# A nanobody against archaeal RNA polymerase subunit H

The site on subunit H of archaeal DNA-directed RNA polymerase posed a mixed chemical problem. Greasy side chains from a helix and loop lay beside a strand with exposed backbone groups, and charged residues bordered both. A binder had to cover nonpolar surface while accommodating polar atoms that would otherwise bond to water. All structures and binding effects described here were computed, and none was measured.

Target sequence: MSKQPEHNLVPKHEVLSEEESKKFFESTGLSPDQLPKINSNDAAIKAQKAEAGRVVKITRKSDVDGKSELVYYRVVPE

Starting nanobody sequence: QVQLQESGGGLVQAGGSLRLSCAASGNKAALLQLGWYRQAPGKEREFVAAIDVLGTTDYADSVKGRFTISRDNAKNTVYLQMNSLKPEDTAVYYCASIPYGYWGQGTQVTVSS

Computed backbone of the complex, before any changes:
């Protein structure tokens, strides 16, 4: 039996750079108002001091199999 | 609202290859990570591979080195290239919008020995 404990009860939050955020919207065809929001002072990203318009990539381990990663995106509102 | 349509399944001999496609449409925010799951008869559905809009991939250990996931953002289409197929790869393969829980109808892959 090789069961790795789920370390990451808090999902990883990566604030994308300004250039990466621009490319995200260009490649997806989304506008910022079409993404869920995350406030720049949210505890998960506060230390990263994200500016309005930045995309935040959120990664967590899947509860179903414990090995795959779920990825979703939010945007810092103006 | 998301629509996912798989294609490319079929019958193939062991050692052979198939390429699955998943055409995705609808709410673009729900299509940012797409992937493949499979379910063999009498088994639980299991993860196969995922790819996000930035090109980041993830694979189940059982398929690493044999399967390659890719996507064409302009067409909102995800592909699964399956090489060196084995009888244990026989399953219904489902395209999924991860993590939002949208699923396609599935496409059967049958690998004969």
């Amino acid at each position: 039996m090789s069961k790795q404990p789920e370390h990451n009860l808090v999902p990883k939050h990566e604030v994308l750079s300004e250039e990466e955020s621009k490319k995200f919207f260009e490649s997806t065809g989304l506008s910022p108002d079409q993404l869920p929001k995350i406030n720049s002072n949210d505890a998960a990203i506060k230390a990263q001091k994200a500016e309005a318009g930045r995309v935040v990539k959120i990664t967590r381990k899947s509860d179903v199999d414990g090995k795959s990663e779920l990825v979703y995106y939010r945007v810092v509102p103006e | 609202q998301v629509q996912l349509q798989e294609s490319g399944g079929g019958l193939v001999q062991a050692g052979g290859s198939l390429r699955l496609s998943c055409a995705a449409s609808g709410n673009k925010a729900a299509l940012l990570q797409l992937g493949w799951y499979r379910q063999a008869p009498g088994k639980e559905r299991e993860f196969v591979a995922a790819i996000d809009v930035l090109g980041t991939t993830d694979y189940a250990d059982s398929v690493k080195g044999r399967f390659t996931i890719s996507r064409d953002n302009a067409k909102n289409t995800v592909y699964l290239q399956m090489n060196s197929l084995k009888p244990e790869d026989t399953a219904v393969y489902y395209c999924a919008s991860i993590p939002y829980g949208y699923w396609g109808q599935g496409t059967q892959v049958t690998v004969s020995s």

Numbering runs sequentially along each chain and follows no antibody scheme. Each mutant was built on the running best and compared with it.

## The strand and its neighboring aromatics

When Q to H at position 33 was modeled, the complex was destabilized. In CDR1, Q33 had hydrogen-bonded to the backbone of target E69 and V71 and packed against V71. The mutant had no reliable docked structure, so the cause remained uncertain.

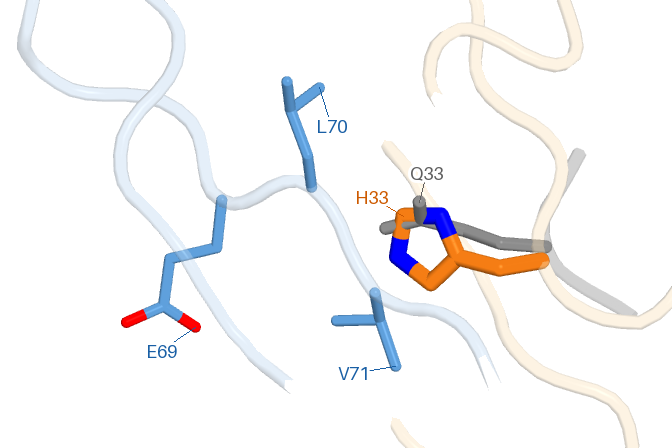
Q to H at position 33 beside target E69, L70 and V71, with the old side chain gray, the new one orange and target residues blue. These views use one predicted model apiece and draw its polar contacts as dashes; the description keeps to bonds found in a majority of the models.

Pairing L to Y at position 32 with D to E at position 52 likely loosened binding. The binder's L32 had nestled among target F24, T28, L30 and Y73, while D52 in CDR2 had formed a salt bridge to K57 and a hydrogen bond to Y73. Both replacements were larger and may have fitted poorly, but no dependable pose emerged and neither could be singled out.

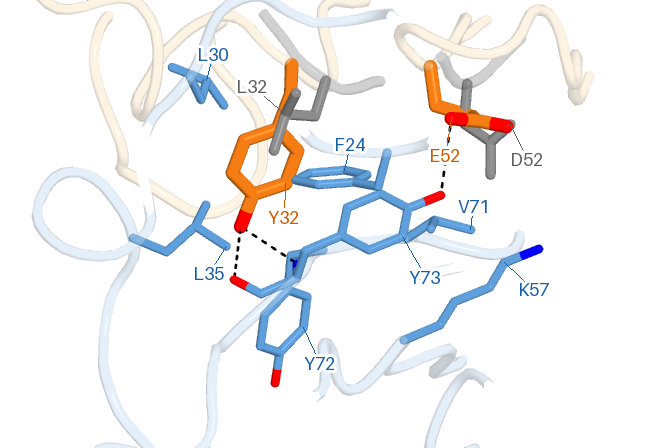
L to Y at position 32 and D to E at position 52, with target F24, L30, K57 and Y73.

With P to T at position 99, binding was expected to stay level. Proline in CDR3 had rested on target L70 and Y72, whereas threonine kept only Y72, suggesting that the L70 contact was dispensable here.

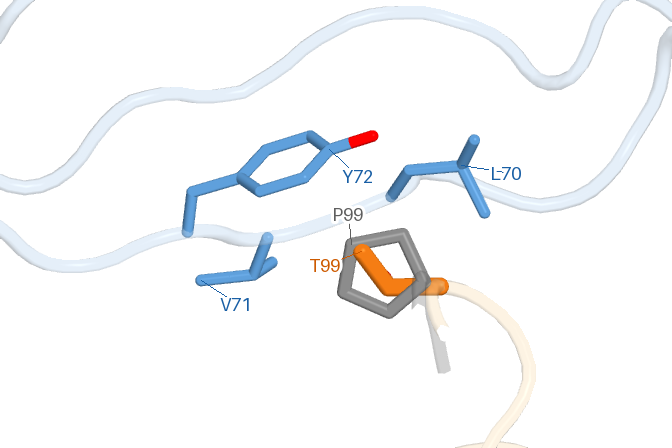
P to T at position 99 near target L70, V71 and Y72.

Modeling Q to I at position 33 destabilized the complex. An isoleucine side chain cannot reproduce glutamine's hydrogen bonds to the target backbone, although without a trustworthy pose that explanation went unconfirmed.

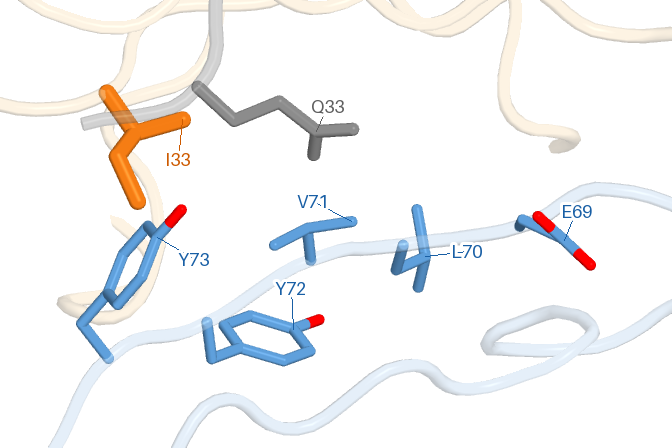
Q to I at position 33 alongside target E69 through Y73.

## The loop and the helix face

The mutant combining A to I at position 29 with P to T at position 99 was predicted to bind more tightly and became the running best. In CDR1, A29 had only grazed target L30 and Q34, but isoleucine packed against L30 and L35. Threonine again lay on target Y72 and now also hydrogen-bonded to the V71 backbone. Since T99 alone had been neutral, I29 probably mattered, either by itself or in cooperation with it.

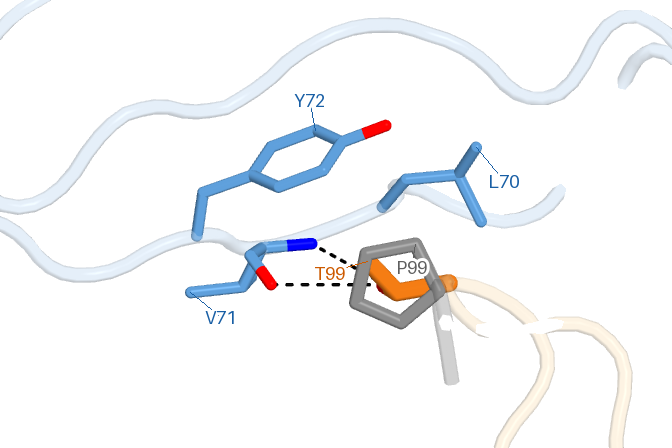
P to T at position 99, one swap of the pair, with target L70, V71 and Y72.

After L to V at position 54, binding was expected to decrease. This CDR2 leucine had been leaning on F24 of the target helix, which the shorter valine scarcely reached.

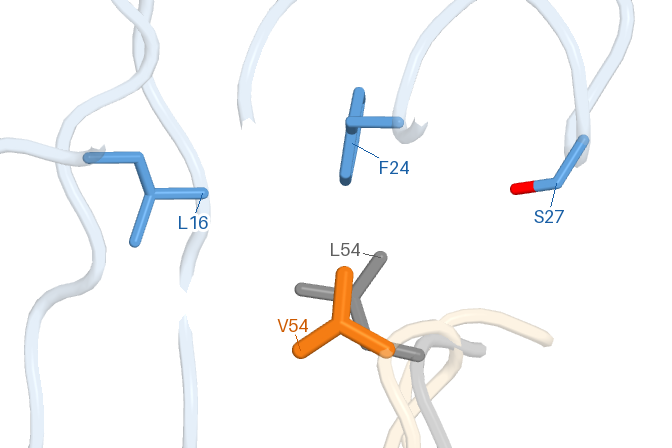
L to V at position 54 near target L16, F24 and S27.

When V to A at position 53 was modeled, the complex was stabilized, and the swap was carried forward. Valine had contacted target F24 and T28. Alanine packed on F24 and Y73, and its backbone hydrogen-bonded to Y73, so a smaller side chain seemed to let CDR2 settle against that ring. Binder D52 gave up its own bond to Y73, and framework Y37 traded a hydrogen bond with target D65 for packing on S68.

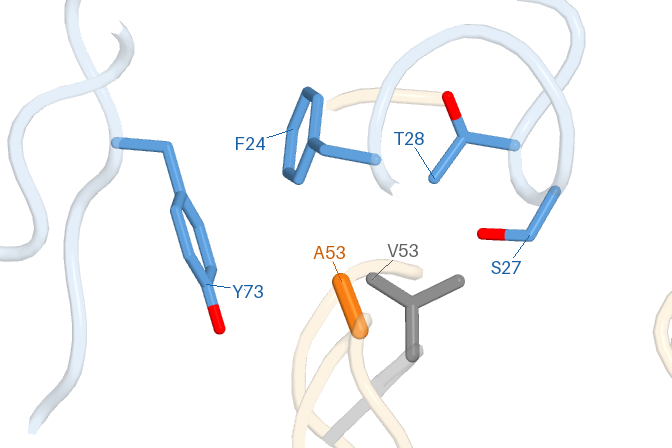
V to A at position 53 among target F24, S27, T28 and Y73.

Together, K to P at position 28 and I to E at position 29 gave much looser predicted binding. The binder's proline touched target L30 as lysine had, but its glutamate left L30 for P36. Putting charge beside a greasy patch could have been costly, as could stiffening CDR1, and the mutant did not separate the two.

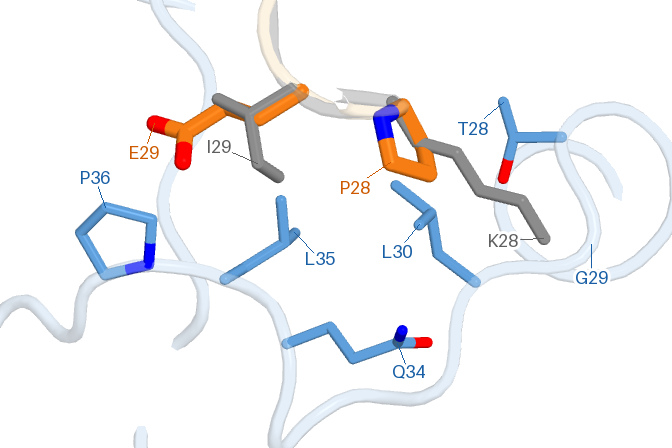
K to P at position 28 and I to E at position 29, with target L30, Q34, L35 and P36.

With K to E at position 28, binding was expected to fall. Glutamate retained lysine's contact with target L30 and added a hydrogen bond to Q34, but binder I29 lost its hold on L30. The new polar contact apparently did not repay the lost packing.

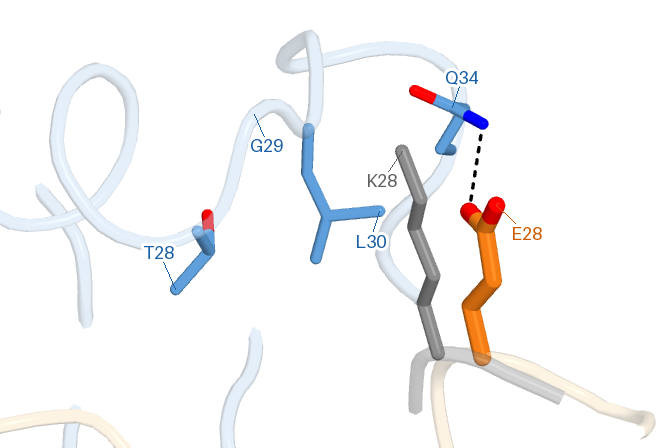
K to E at position 28 beside target G29, L30 and Q34.

Modeling L to R at position 54 strongly destabilized the complex. In the running best, leucine had packed against target L16, K23 and F24. A long cation plausibly suited that largely nonpolar, lysine-flanked spot badly, though the mutant could not be docked with confidence.

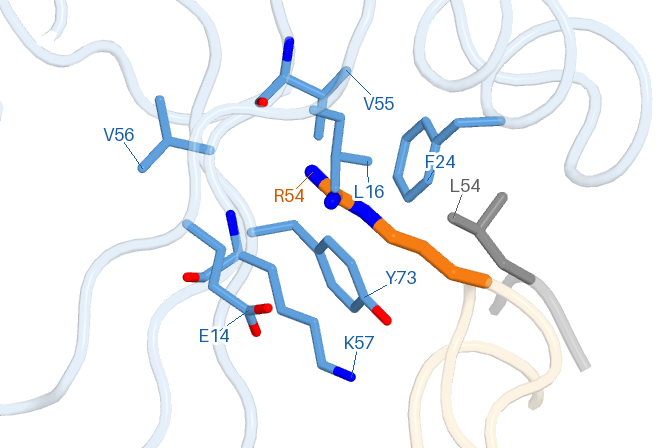
L to R at position 54, laid onto the earlier design's pose, near target L16, F24 and K57.

## The strand and the adjoining patches

Q to H at position 33, now in a binder carrying I29, A53 and T99, was predicted to tighten binding and joined the running best. Histidine kept the packing on target V71 but dropped glutamine's backbone hydrogen bonds. Binder D52 gained packing on target K57, while Y37 let go of S68. These contacts did not clearly explain the gain, but the earlier, opposite result showed that the swap depended on its background.

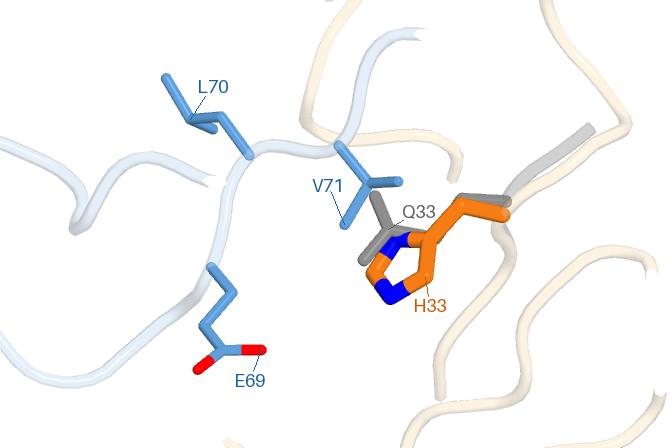
Q to H at position 33 in the later background, with target E69, L70 and V71.

With I to L at position 29 and T to P at position 99, binding was expected to drop sharply. Leucine merely brushed target L30 and its neighbors. Proline packed on target L70, V71 and Y72 but lost threonine's hydrogen bond to the V71 backbone, and binder A53 lost its bond to Y73. New strand contacts from binder H33 and F47 seemingly did not compensate, and either swap could have been responsible.

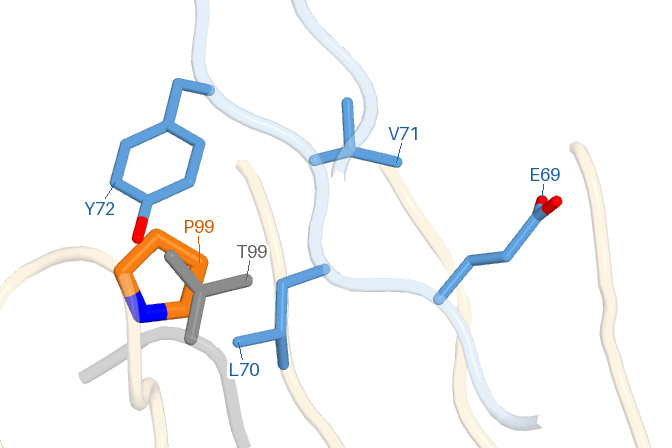
T to P at position 99, one swap of the pair, against target E69 through Y72.

When I to V at position 29 was modeled, the stability of the complex was essentially unchanged. Valine gave up the packing on target L30 and only skimmed Q34 and L35. That contact was therefore probably not essential, which also made it an incomplete explanation for earlier results.

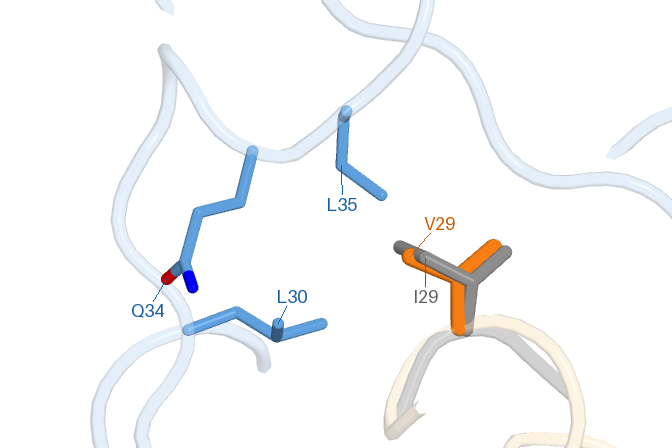
I to V at position 29 near target L30, Q34 and L35.

The mutant with H to Q at position 33 and I to G at position 98 was likely a far looser binder. Glutamine regained its bonds to the backbone of target E69 and V71, but glycine hardly touched L70, which isoleucine had covered. Binder L54 also slipped off target E20 and K23. Reverting position 33 probably cost something, and stripping a hydrophobic side chain from CDR3 may have deepened the loss.

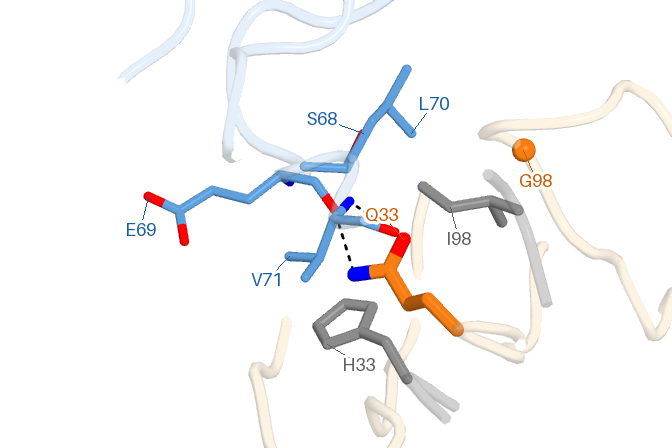
H to Q at position 33 and I to G at position 98, with target S68 through V71.

After A to Y at position 53, binding was expected to decrease greatly. Tyrosine contacted target F24, T28 and Y73, but the backbone bond to Y73 vanished, along with binder D52's packing on K57 and L54's on E20. As with valine, extra bulk appeared to hinder the seating of CDR2.

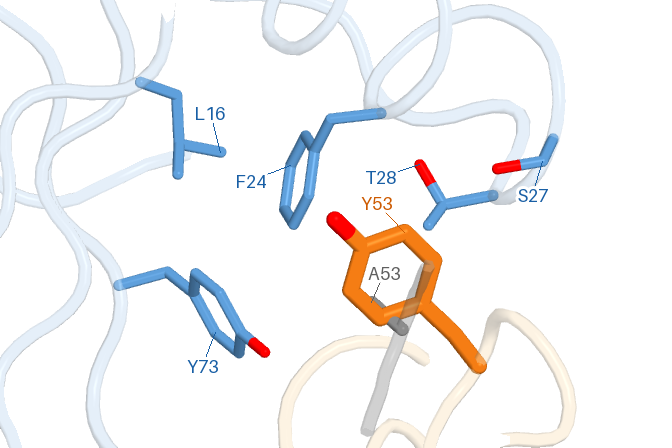
A to Y at position 53 among target F24, T28 and Y73.

Modeling I to E at position 98 with Y to D at position 100 greatly destabilized the complex and shifted the pose. Glutamate still touched target L70 and hydrogen-bonded to S62 and the backbone of D63 and V64, but sat near the like charge of D63. Binder Y100 had only grazed target Y72, and aspartate found no stable partner. CDR1 lost packing on target L30 and F24, suggesting that the acidic pair had drawn the binder away from its nonpolar footing.

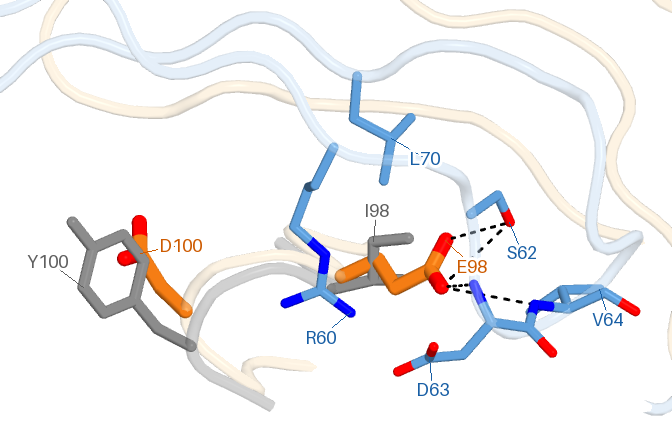
I to E at position 98 and Y to D at position 100, with the old binder laid onto the new pose near target S62, D63, V64 and L70.

## The whole interface

The best design carried I29, H33, A53 and T99. It had a confidently modeled interface and was predicted to bind far better than the start.

Final sequence: QVQLQESGGGLVQAGGSLRLSCAASGNKIALLHLGWYRQAPGKEREFVAAIDALGTTDYADSVKGRFTISRDNAKNTVYLQMNSLKPEDTAVYYCASITYGYWGQGTQVTVSS

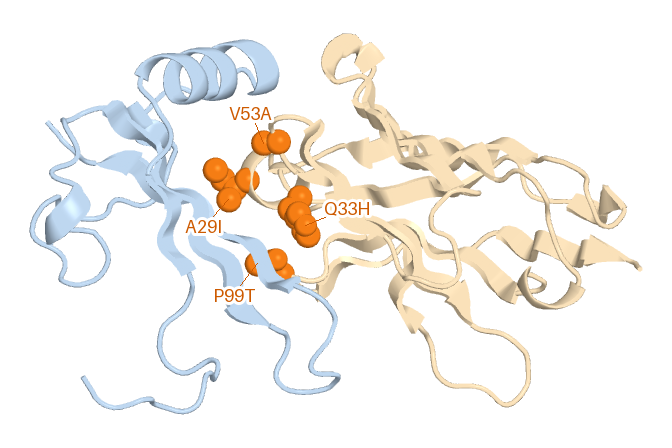
The final complex, with the target pale blue, the binder pale orange and side chains that differ from the start as orange spheres.

The predictions favored nonpolar cover for the target's helix and loop: binder L32 among F24, T28, L30 and Y73, a full-length leucine at 54 against F24, and isoleucine or valine at 29. Position 53 did best as a small alanine, with its backbone bonded to target Y73. Binder K28 on target L30 and D52 paired with K57 were retained throughout.

Along the target strand, the predictions favored binder I98 on L70, T99 bonded to the V71 backbone, and H33 on V71, the last only once the other retained swaps were present. They disfavored bulk at binder position 53, valine or arginine at 54, and glutamate at 28. Acidic residues at 29, 98 and 100 also looked worth avoiding, although they were tested only in paired swaps.